Student: The target is bacterial ribosome-binding factor A.

Target sequence: MNGSIRTEKVAQTIRETLMNVLLRDVSDPRLSEVMVTDVKVSKDLHLARVYYDTRDGAALEEKKQKEIEKGLKSATPFLRRKIGEAMATKFTPDLRFERDTHSGEVAHLMSLMDQISHQDTSTSSEE

Starting binder: SPDERARRILSKAGYFAEDLPDERAFERVFAILREYFAGESPRVRAQVERSRRFFGPLWRARHGQ

Folding the sequences together gives this model.
């Protein structure tokens, strides 16, 4: 089994753990809008780069961005403990959070999905 | 990469779907994602199904009670 498969599996475990914790276990209001979008793990497994965005997706005021960064820093010990539990290992990688600046394709897709929630009433002829 | 692109899209779409109060709307989001990635490799298409399996139980825990 090569190293890219192992790092990919570790990255997937971390990504899913963080997504679950942010949806279910974090009450910090600075993090209520945070969405983990990807995780990349270094080859030596000591560093995890965690990419995140916010639900509104728009450019944030500098104040709000700093609050998110402080919230993530404050939550890091808790998040690392949850990752360690999920990985069942003796070590847990350091976390580095980076803003995901991925662009208009995602915004377009999300706009289409918003239309789905409104179209439901117009296609209810079956039942 | 195609895998990275898919992970980012599926994460954001999954968070969106998980917040929807209507299960039919939740399922339709993943139907759209399946179609959106239909021309991609089997590995990318498998990510769509894995994402559905991840967010489905979370949706039910939040909304299905």
């Amino acid at each position: 089994m090569n190293g890219s498969i192992r790092t990919e599996k570790v990255a997937q475990t971390i990504r899913e753990t963080l997504m679950n914790v942010l949806l279910r276990d974090v009450s910090d209001p600075r993090l209520s809008e945070v969405m983990v979008t990807d995780v990349k793990v270094s080859k030596d497994l000591h560093l995890a780069r965690v990419y995140y965005d916010t639900r509104d997706g728009a450019a944030l005021e500098e104040k709000k961005q700093k609050e998110i960064e402080k919230g993530l820093k404050s939550a890091t010990p808790f998040l690392r403990r949850k990752i360690g539990e999920a990985m069942a290992t003796k070590f847990t990688p350091d976390l580095r959070f980076e803003r995901d600046t991925h662009s208009g394709e995602v915004a377009h897709l999300m706009s289409l999905m918003d239309q789905i929630s409104h179209q439901d009433t117009s296609t209810s002829s079956e039942e | 990469s195609p895998d990275e692109r898919a992970r980012r899209i599926l994460s954001k779409a999954g968070y969106f779907a998980e917040d929807l109060p209507d299960e039919r709307a939740f399922e339709r989001v993943f139907a759209i994602l399946r179609e959106y990635f239909a021309g991609e490799s089997p590995r990318v298409r498998a990510q769509v199904e894995r994402s559905r399996r991840f967010f489905g139980p979370l949706w039910r825990a939040r909304h299905g009670q």

Tutor: All structures and binding changes here are computed predictions, not measurements.

Student: The first trial is E4→K + R5→L, in the binder's first helix. What happens?

Tutor: E4 forms a salt bridge with target K40, and R5 with target E105. Predicted affinity decreases sharply, leaving no reliable bound structure. Losing both charge pairs may be responsible.

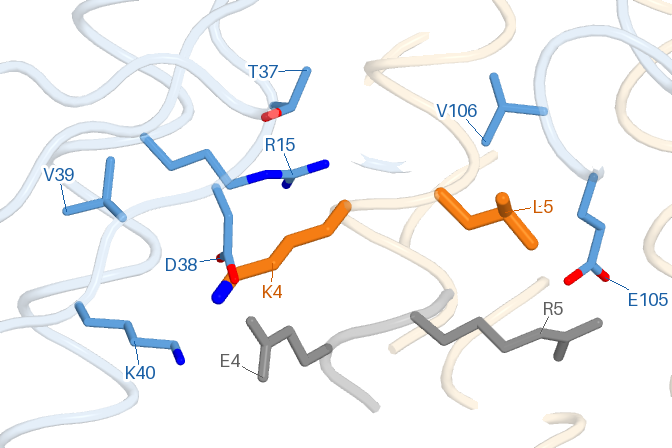
E4→K + R5→L overlaid on the earlier pose near target K40 and E105, with old side chains gray, new ones orange and target residues blue. Throughout, dashed lines are the polar contacts of just the one model drawn; the text goes by what most predictions agree on, which may be fewer bonds.

Student: And E4→K + D22→N?

Tutor: Besides pairing with target K40, E4 lies near target D38; loop residue D22 is close to the like-charged target D120. The combination is predicted to weaken binding greatly, and placement becomes uncertain. Both trials put lysine beside K40, suggesting repulsion, though neither isolates it.

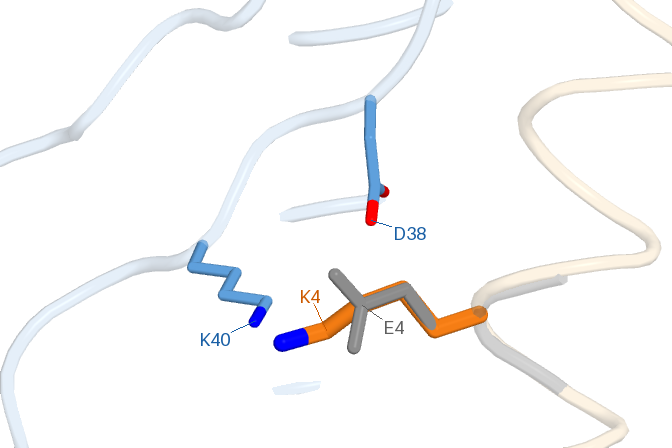
E4→K overlaid on the earlier pose beside target D38 and K40.

Student: What about R5→P + D19→E?

Tutor: R5 pairs with target E105, and D19, later in that helix, with target R55. Predicted affinity increases, making this the incumbent. P5 only grazes E105, so that bridge appears dispensable. E19 keeps its bridge and also rests against R55, perhaps through its longer reach. Binder R8 gains contact with target H102, while A13 and F55 loosen contacts with target M113 and L23, respectively. Either replacement could explain the gain.

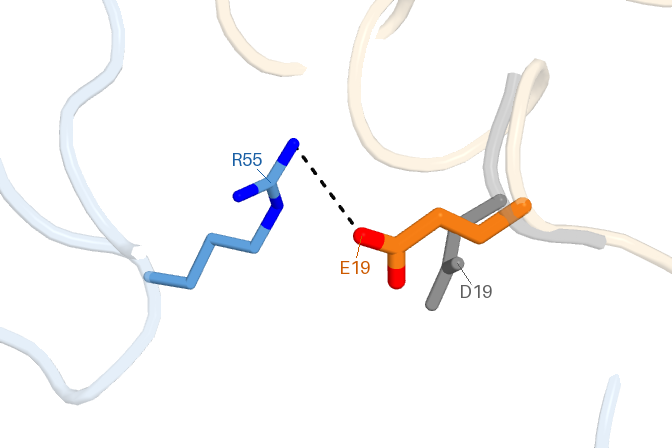
D19→E beside target R55.

Student: How does K12→M + F54→W fare?

Tutor: First-helix K12 lies across target M35, T37 and V106 and bridges to D53. Third-helix F54 meets target E16, M19 and N20. Predicted affinity falls steeply, with no dependable docking. Methionine cannot pair with D53, and tryptophan may crowd its site.

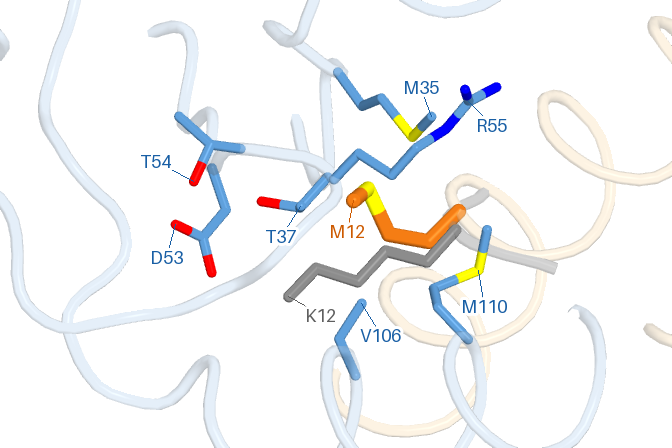
K12→M among target M35, T37, D53 and V106.

Student: Next is Y36→V + R43→H + F54→N.

Tutor: Second-helix Y36 touches target L109, third-helix R43 skims target E8, and F54 covers target M19 and its neighbors. Binding is predicted to weaken markedly, and the arrangement is unresolved. Removing two large rings plausibly sacrifices hydrophobic contact.

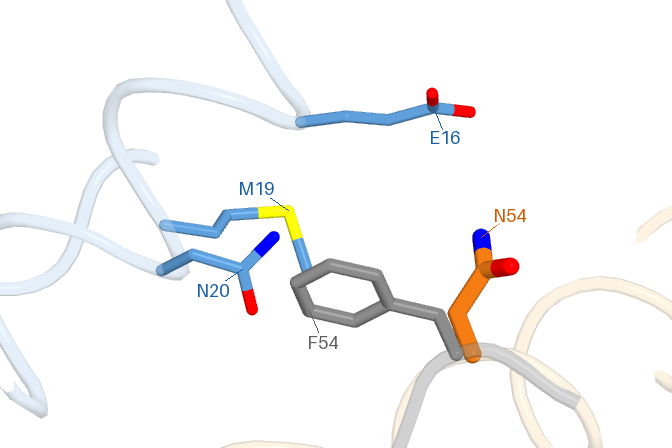
F54→N beside target E16, M19 and N20.

Student: What of R7→I + Y15→N + E19→D, all in the first helix?

Tutor: R7 bridges to target D38, near R15. Y15 nestles against target M19, L23 and M35 and hydrogen-bonds to V36's backbone. E19 pairs with target R55. Predicted affinity decreases greatly, without a trustworthy complex. Aspartate at 19 bridges in the starting design, so the lost arginine and tyrosine are likelier causes.

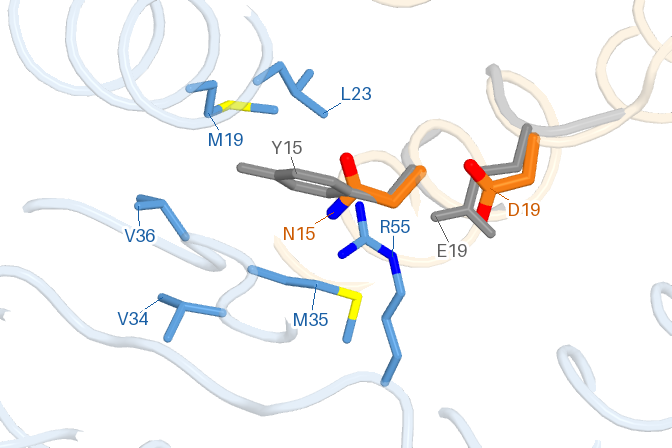
Y15→N + E19→D overlaid on the earlier pose near target M19, V36 and R55.

Student: And R8→K + L33→I?

Tutor: In the incumbent, R8 touches target H102 and pairs with E105; second-helix L33 meets target M113. These replacements are predicted to weaken binding severely, leaving the pose unclear. Charge and hydrophobicity are preserved, so shape may matter, but the contacts don't settle it.

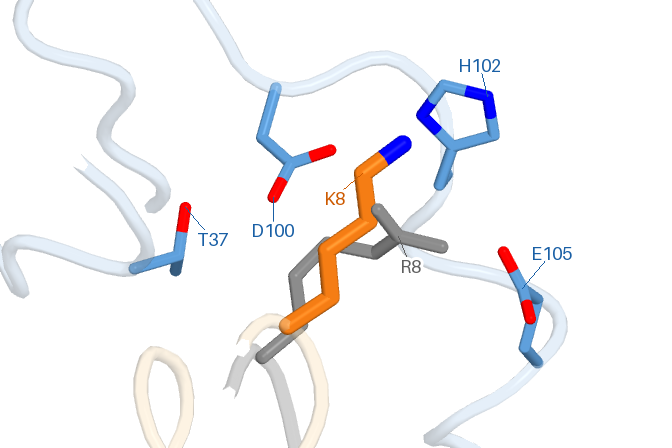
R8→K overlaid on the earlier pose near target D100, H102 and E105.

Student: How about S11→K + Y15→V + F16→L, along the first helix?

Tutor: S11 touches target T37 and, like Y15, hydrogen-bonds to target V36's backbone. F16 lies on target M110 and M113. There is a large decrease in predicted affinity, with no convincing placement. Losing both hydroxyls probably detaches the binder from that strand.

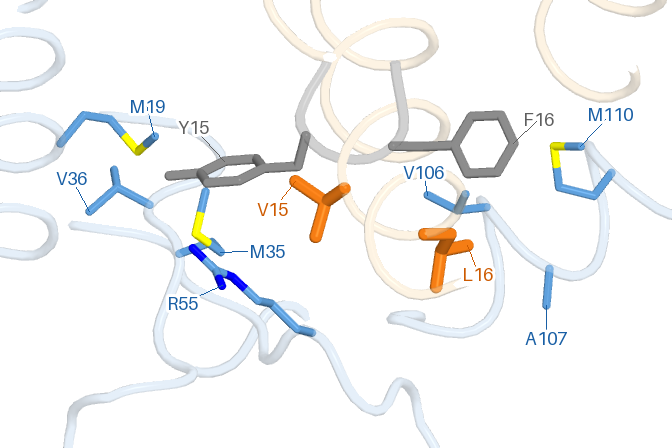
Y15→V + F16→L near target M19, M35, V36 and M110.

Student: What does R7→E + F16→L + A61→W do?

Tutor: R7 pairs with target D38, F16 covers target M110 and M113, and third-helix A61 brushes target R24. Predicted affinity drops far below the incumbent's, and docking is uncertain. Glutamate could repel D38, although the other replacements may contribute.

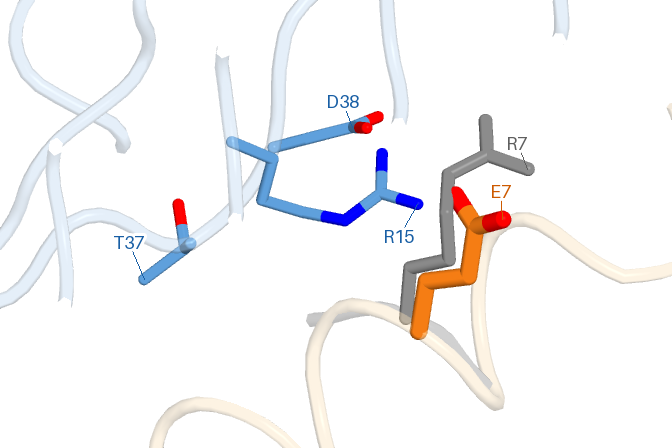
R7→E beside target R15, T37 and D38.

Student: And A13→K + A25→P?

Tutor: First-helix A13 lightly touches target M110 and M113; second-helix A25 grazes target I116. Binding is predicted to weaken greatly, with no settled orientation. Lysine may not fit among the methionines, or proline may disturb its helix.

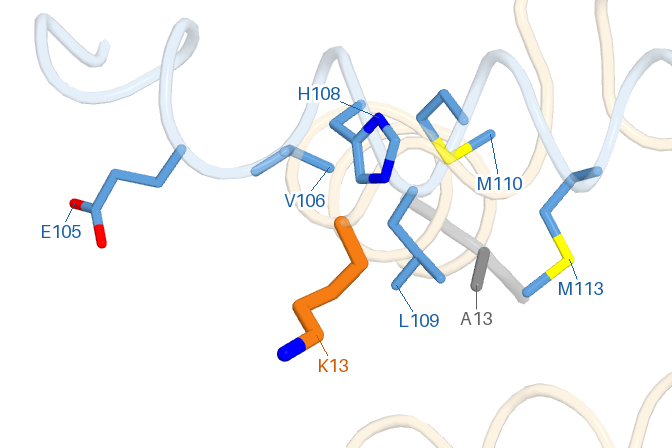
A13→K overlaid on the earlier pose near target L109, M110 and M113.

Student: What comes of V29→T + R43→K?

Tutor: Second-helix V29 rests on target M113, while R43 only just reaches target E8. Predicted affinity is essentially unchanged, and the incumbent stays. T29 merely skims target M113 and S117, but K43 bridges to E8 and binder A13 regains M113. These shifts may cancel.

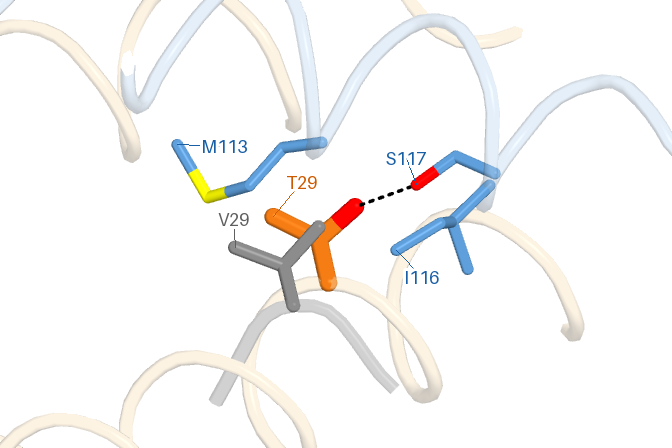
V29→T near target M113, I116 and S117.

Student: Now K12→T + F16→R.

Tutor: K12 pairs with target D53, and F16 sits on target M110 and M113. Predicted affinity decreases drastically, and no credible complex emerges. Threonine gives up the bridge, while arginine brings charge to a hydrophobic patch; either could be costly.

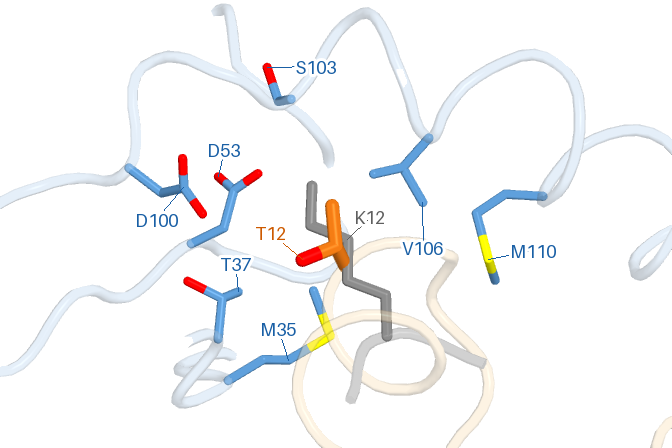
K12→T overlaid on the earlier pose near target T37, D53 and V106.

Student: And F16→I + F55→I?

Tutor: F16 contacts target M110 and M113, and third-helix F55 contacts target M19. This pair is predicted to strengthen binding and becomes the incumbent. The isoleucines keep those partners. Binder Y15's backbone gains a hydrogen bond to target R55, E18 reaches target L23, and L58 picks up target N20 as F54 releases it. Smaller side chains may let the helices resettle, though that doesn't explain why isoleucine appears here and leucine at 16 only in poorer combinations.

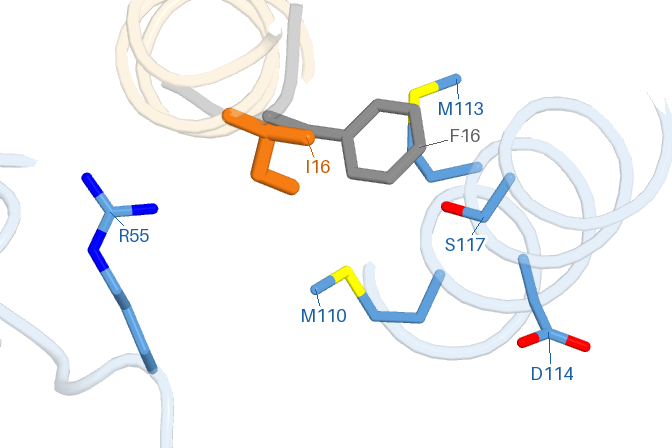
F16→I near target M110, M113 and D114.

Student: What about R7→E + S11→T?

Tutor: R7 bridges to target D38, and S11 hydrogen-bonds to target V36's backbone. Predicted affinity plunges, leaving the binder's position doubtful. Every trial removing R7 fares poorly, suggesting its charge matters, though threonine's extra methyl could also crowd the strand.

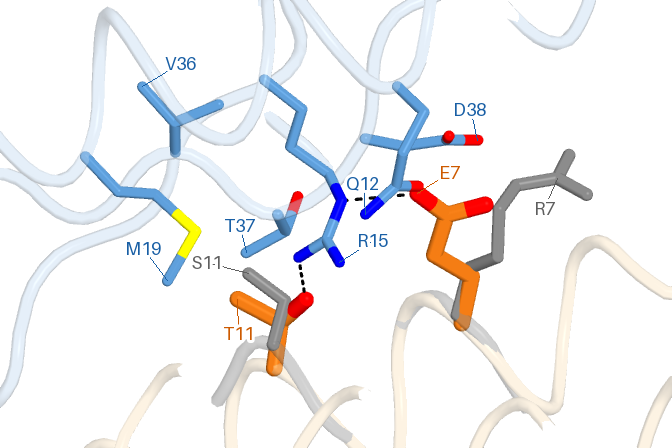
R7→E + S11→T near target R15, V36, T37 and D38.

Student: How does I16→Y + E18→L + I55→F turn out?

Tutor: I16 meets target M110 and M113, first-helix E18 touches target L23 and bridges to R24, and I55 meets target M19. Predicted affinity increases, and all three enter the incumbent. Y16 retains the methionines and hydrogen-bonds to target D114's side chain and backbone. L18 loses the bridge but offers L23 a hydrophobic partner, and the restored F55 keeps M19. Binder R8 switches from target D100 to E105, and the other contact shifts that came with the isoleucines partly reverse. Tyrosine's added bonds plausibly help, but their share isn't isolated.

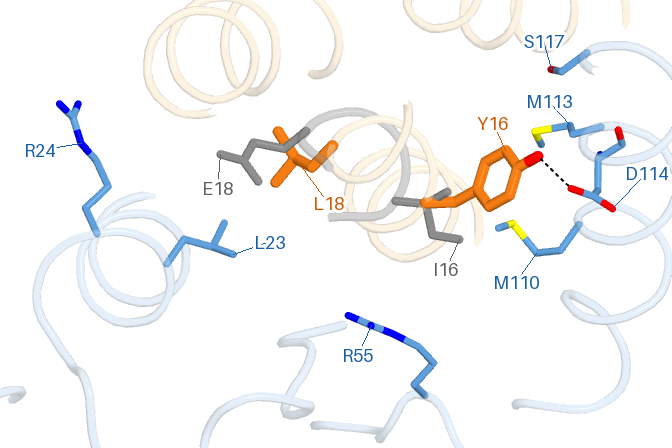
I16→Y + E18→L near target L23, R24, M110, M113 and D114.

Student: And K12→S + L18→Y?

Tutor: K12 touches target T37 and V106 and pairs with D53; L18 rests against target L23. The replacements are predicted to weaken binding substantially. Y18 keeps L23, but S12 only brushes target M35, T37 and V106, and the D53 bridge disappears. Binder R8 returns to target D100. Losing lysine's charge and reach is the likeliest cause, consistent with the methionine and threonine trials.

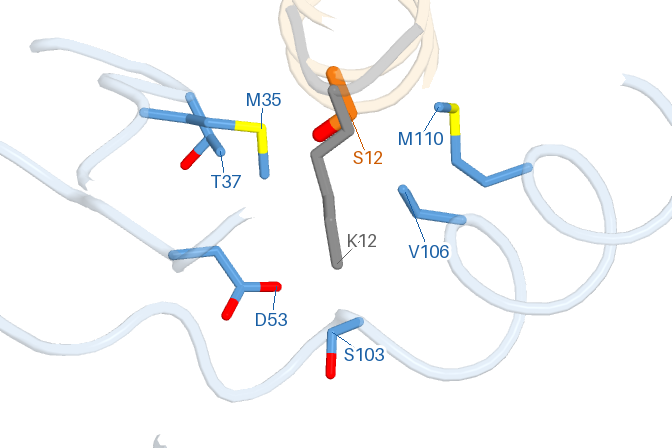
K12→S near target M35, T37, D53 and V106.

Student: Which design is best overall?

Tutor: The incumbent, carrying R5→P + F16→Y + E18→L + D19→E relative to the start. Its predicted affinity is far higher, and its modelled interface is confident.

Final binder: SPDEPARRILSKAGYYALELPDERAFERVFAILREYFAGESPRVRAQVERSRRFFGPLWRARHGQ

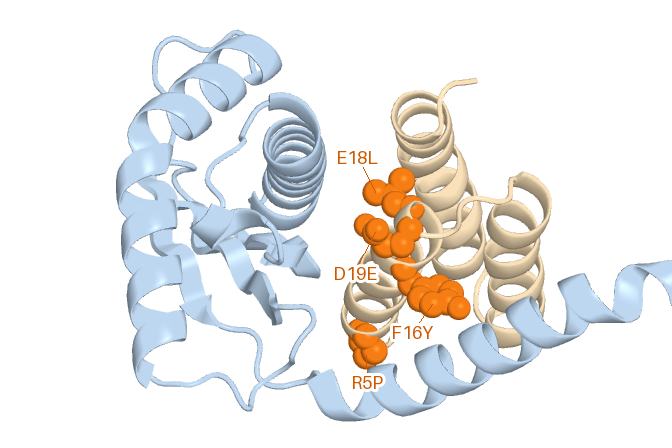
The final complex, with the target pale blue, the binder pale orange and side chains differing from the start as orange spheres.

Student: What does this target want from a binder?

Tutor: The predictions favor a first helix with matched charges: E4 for target K40, R7 for D38, R8 for E105 or D100, K12 for D53 and E19 for R55. Binder S11 and Y15 supply hydrogen bonds to the target's V36 backbone. Position 16 suits a side chain that covers target M110 and M113, with tyrosine also reaching D114, and leucine at 18 suits target L23.

The other helices add hydrophobic cover: binder V29, I32 and L33 around target M113, Y36 on L109, and F54 and F55 on M19.

The predictions disfavor reversing charge at 4 or 7, replacing K12, shrinking Y15 or F54, and putting charges at 13 or 16. Since replacements always come in groups, each of these preferences remains an inference.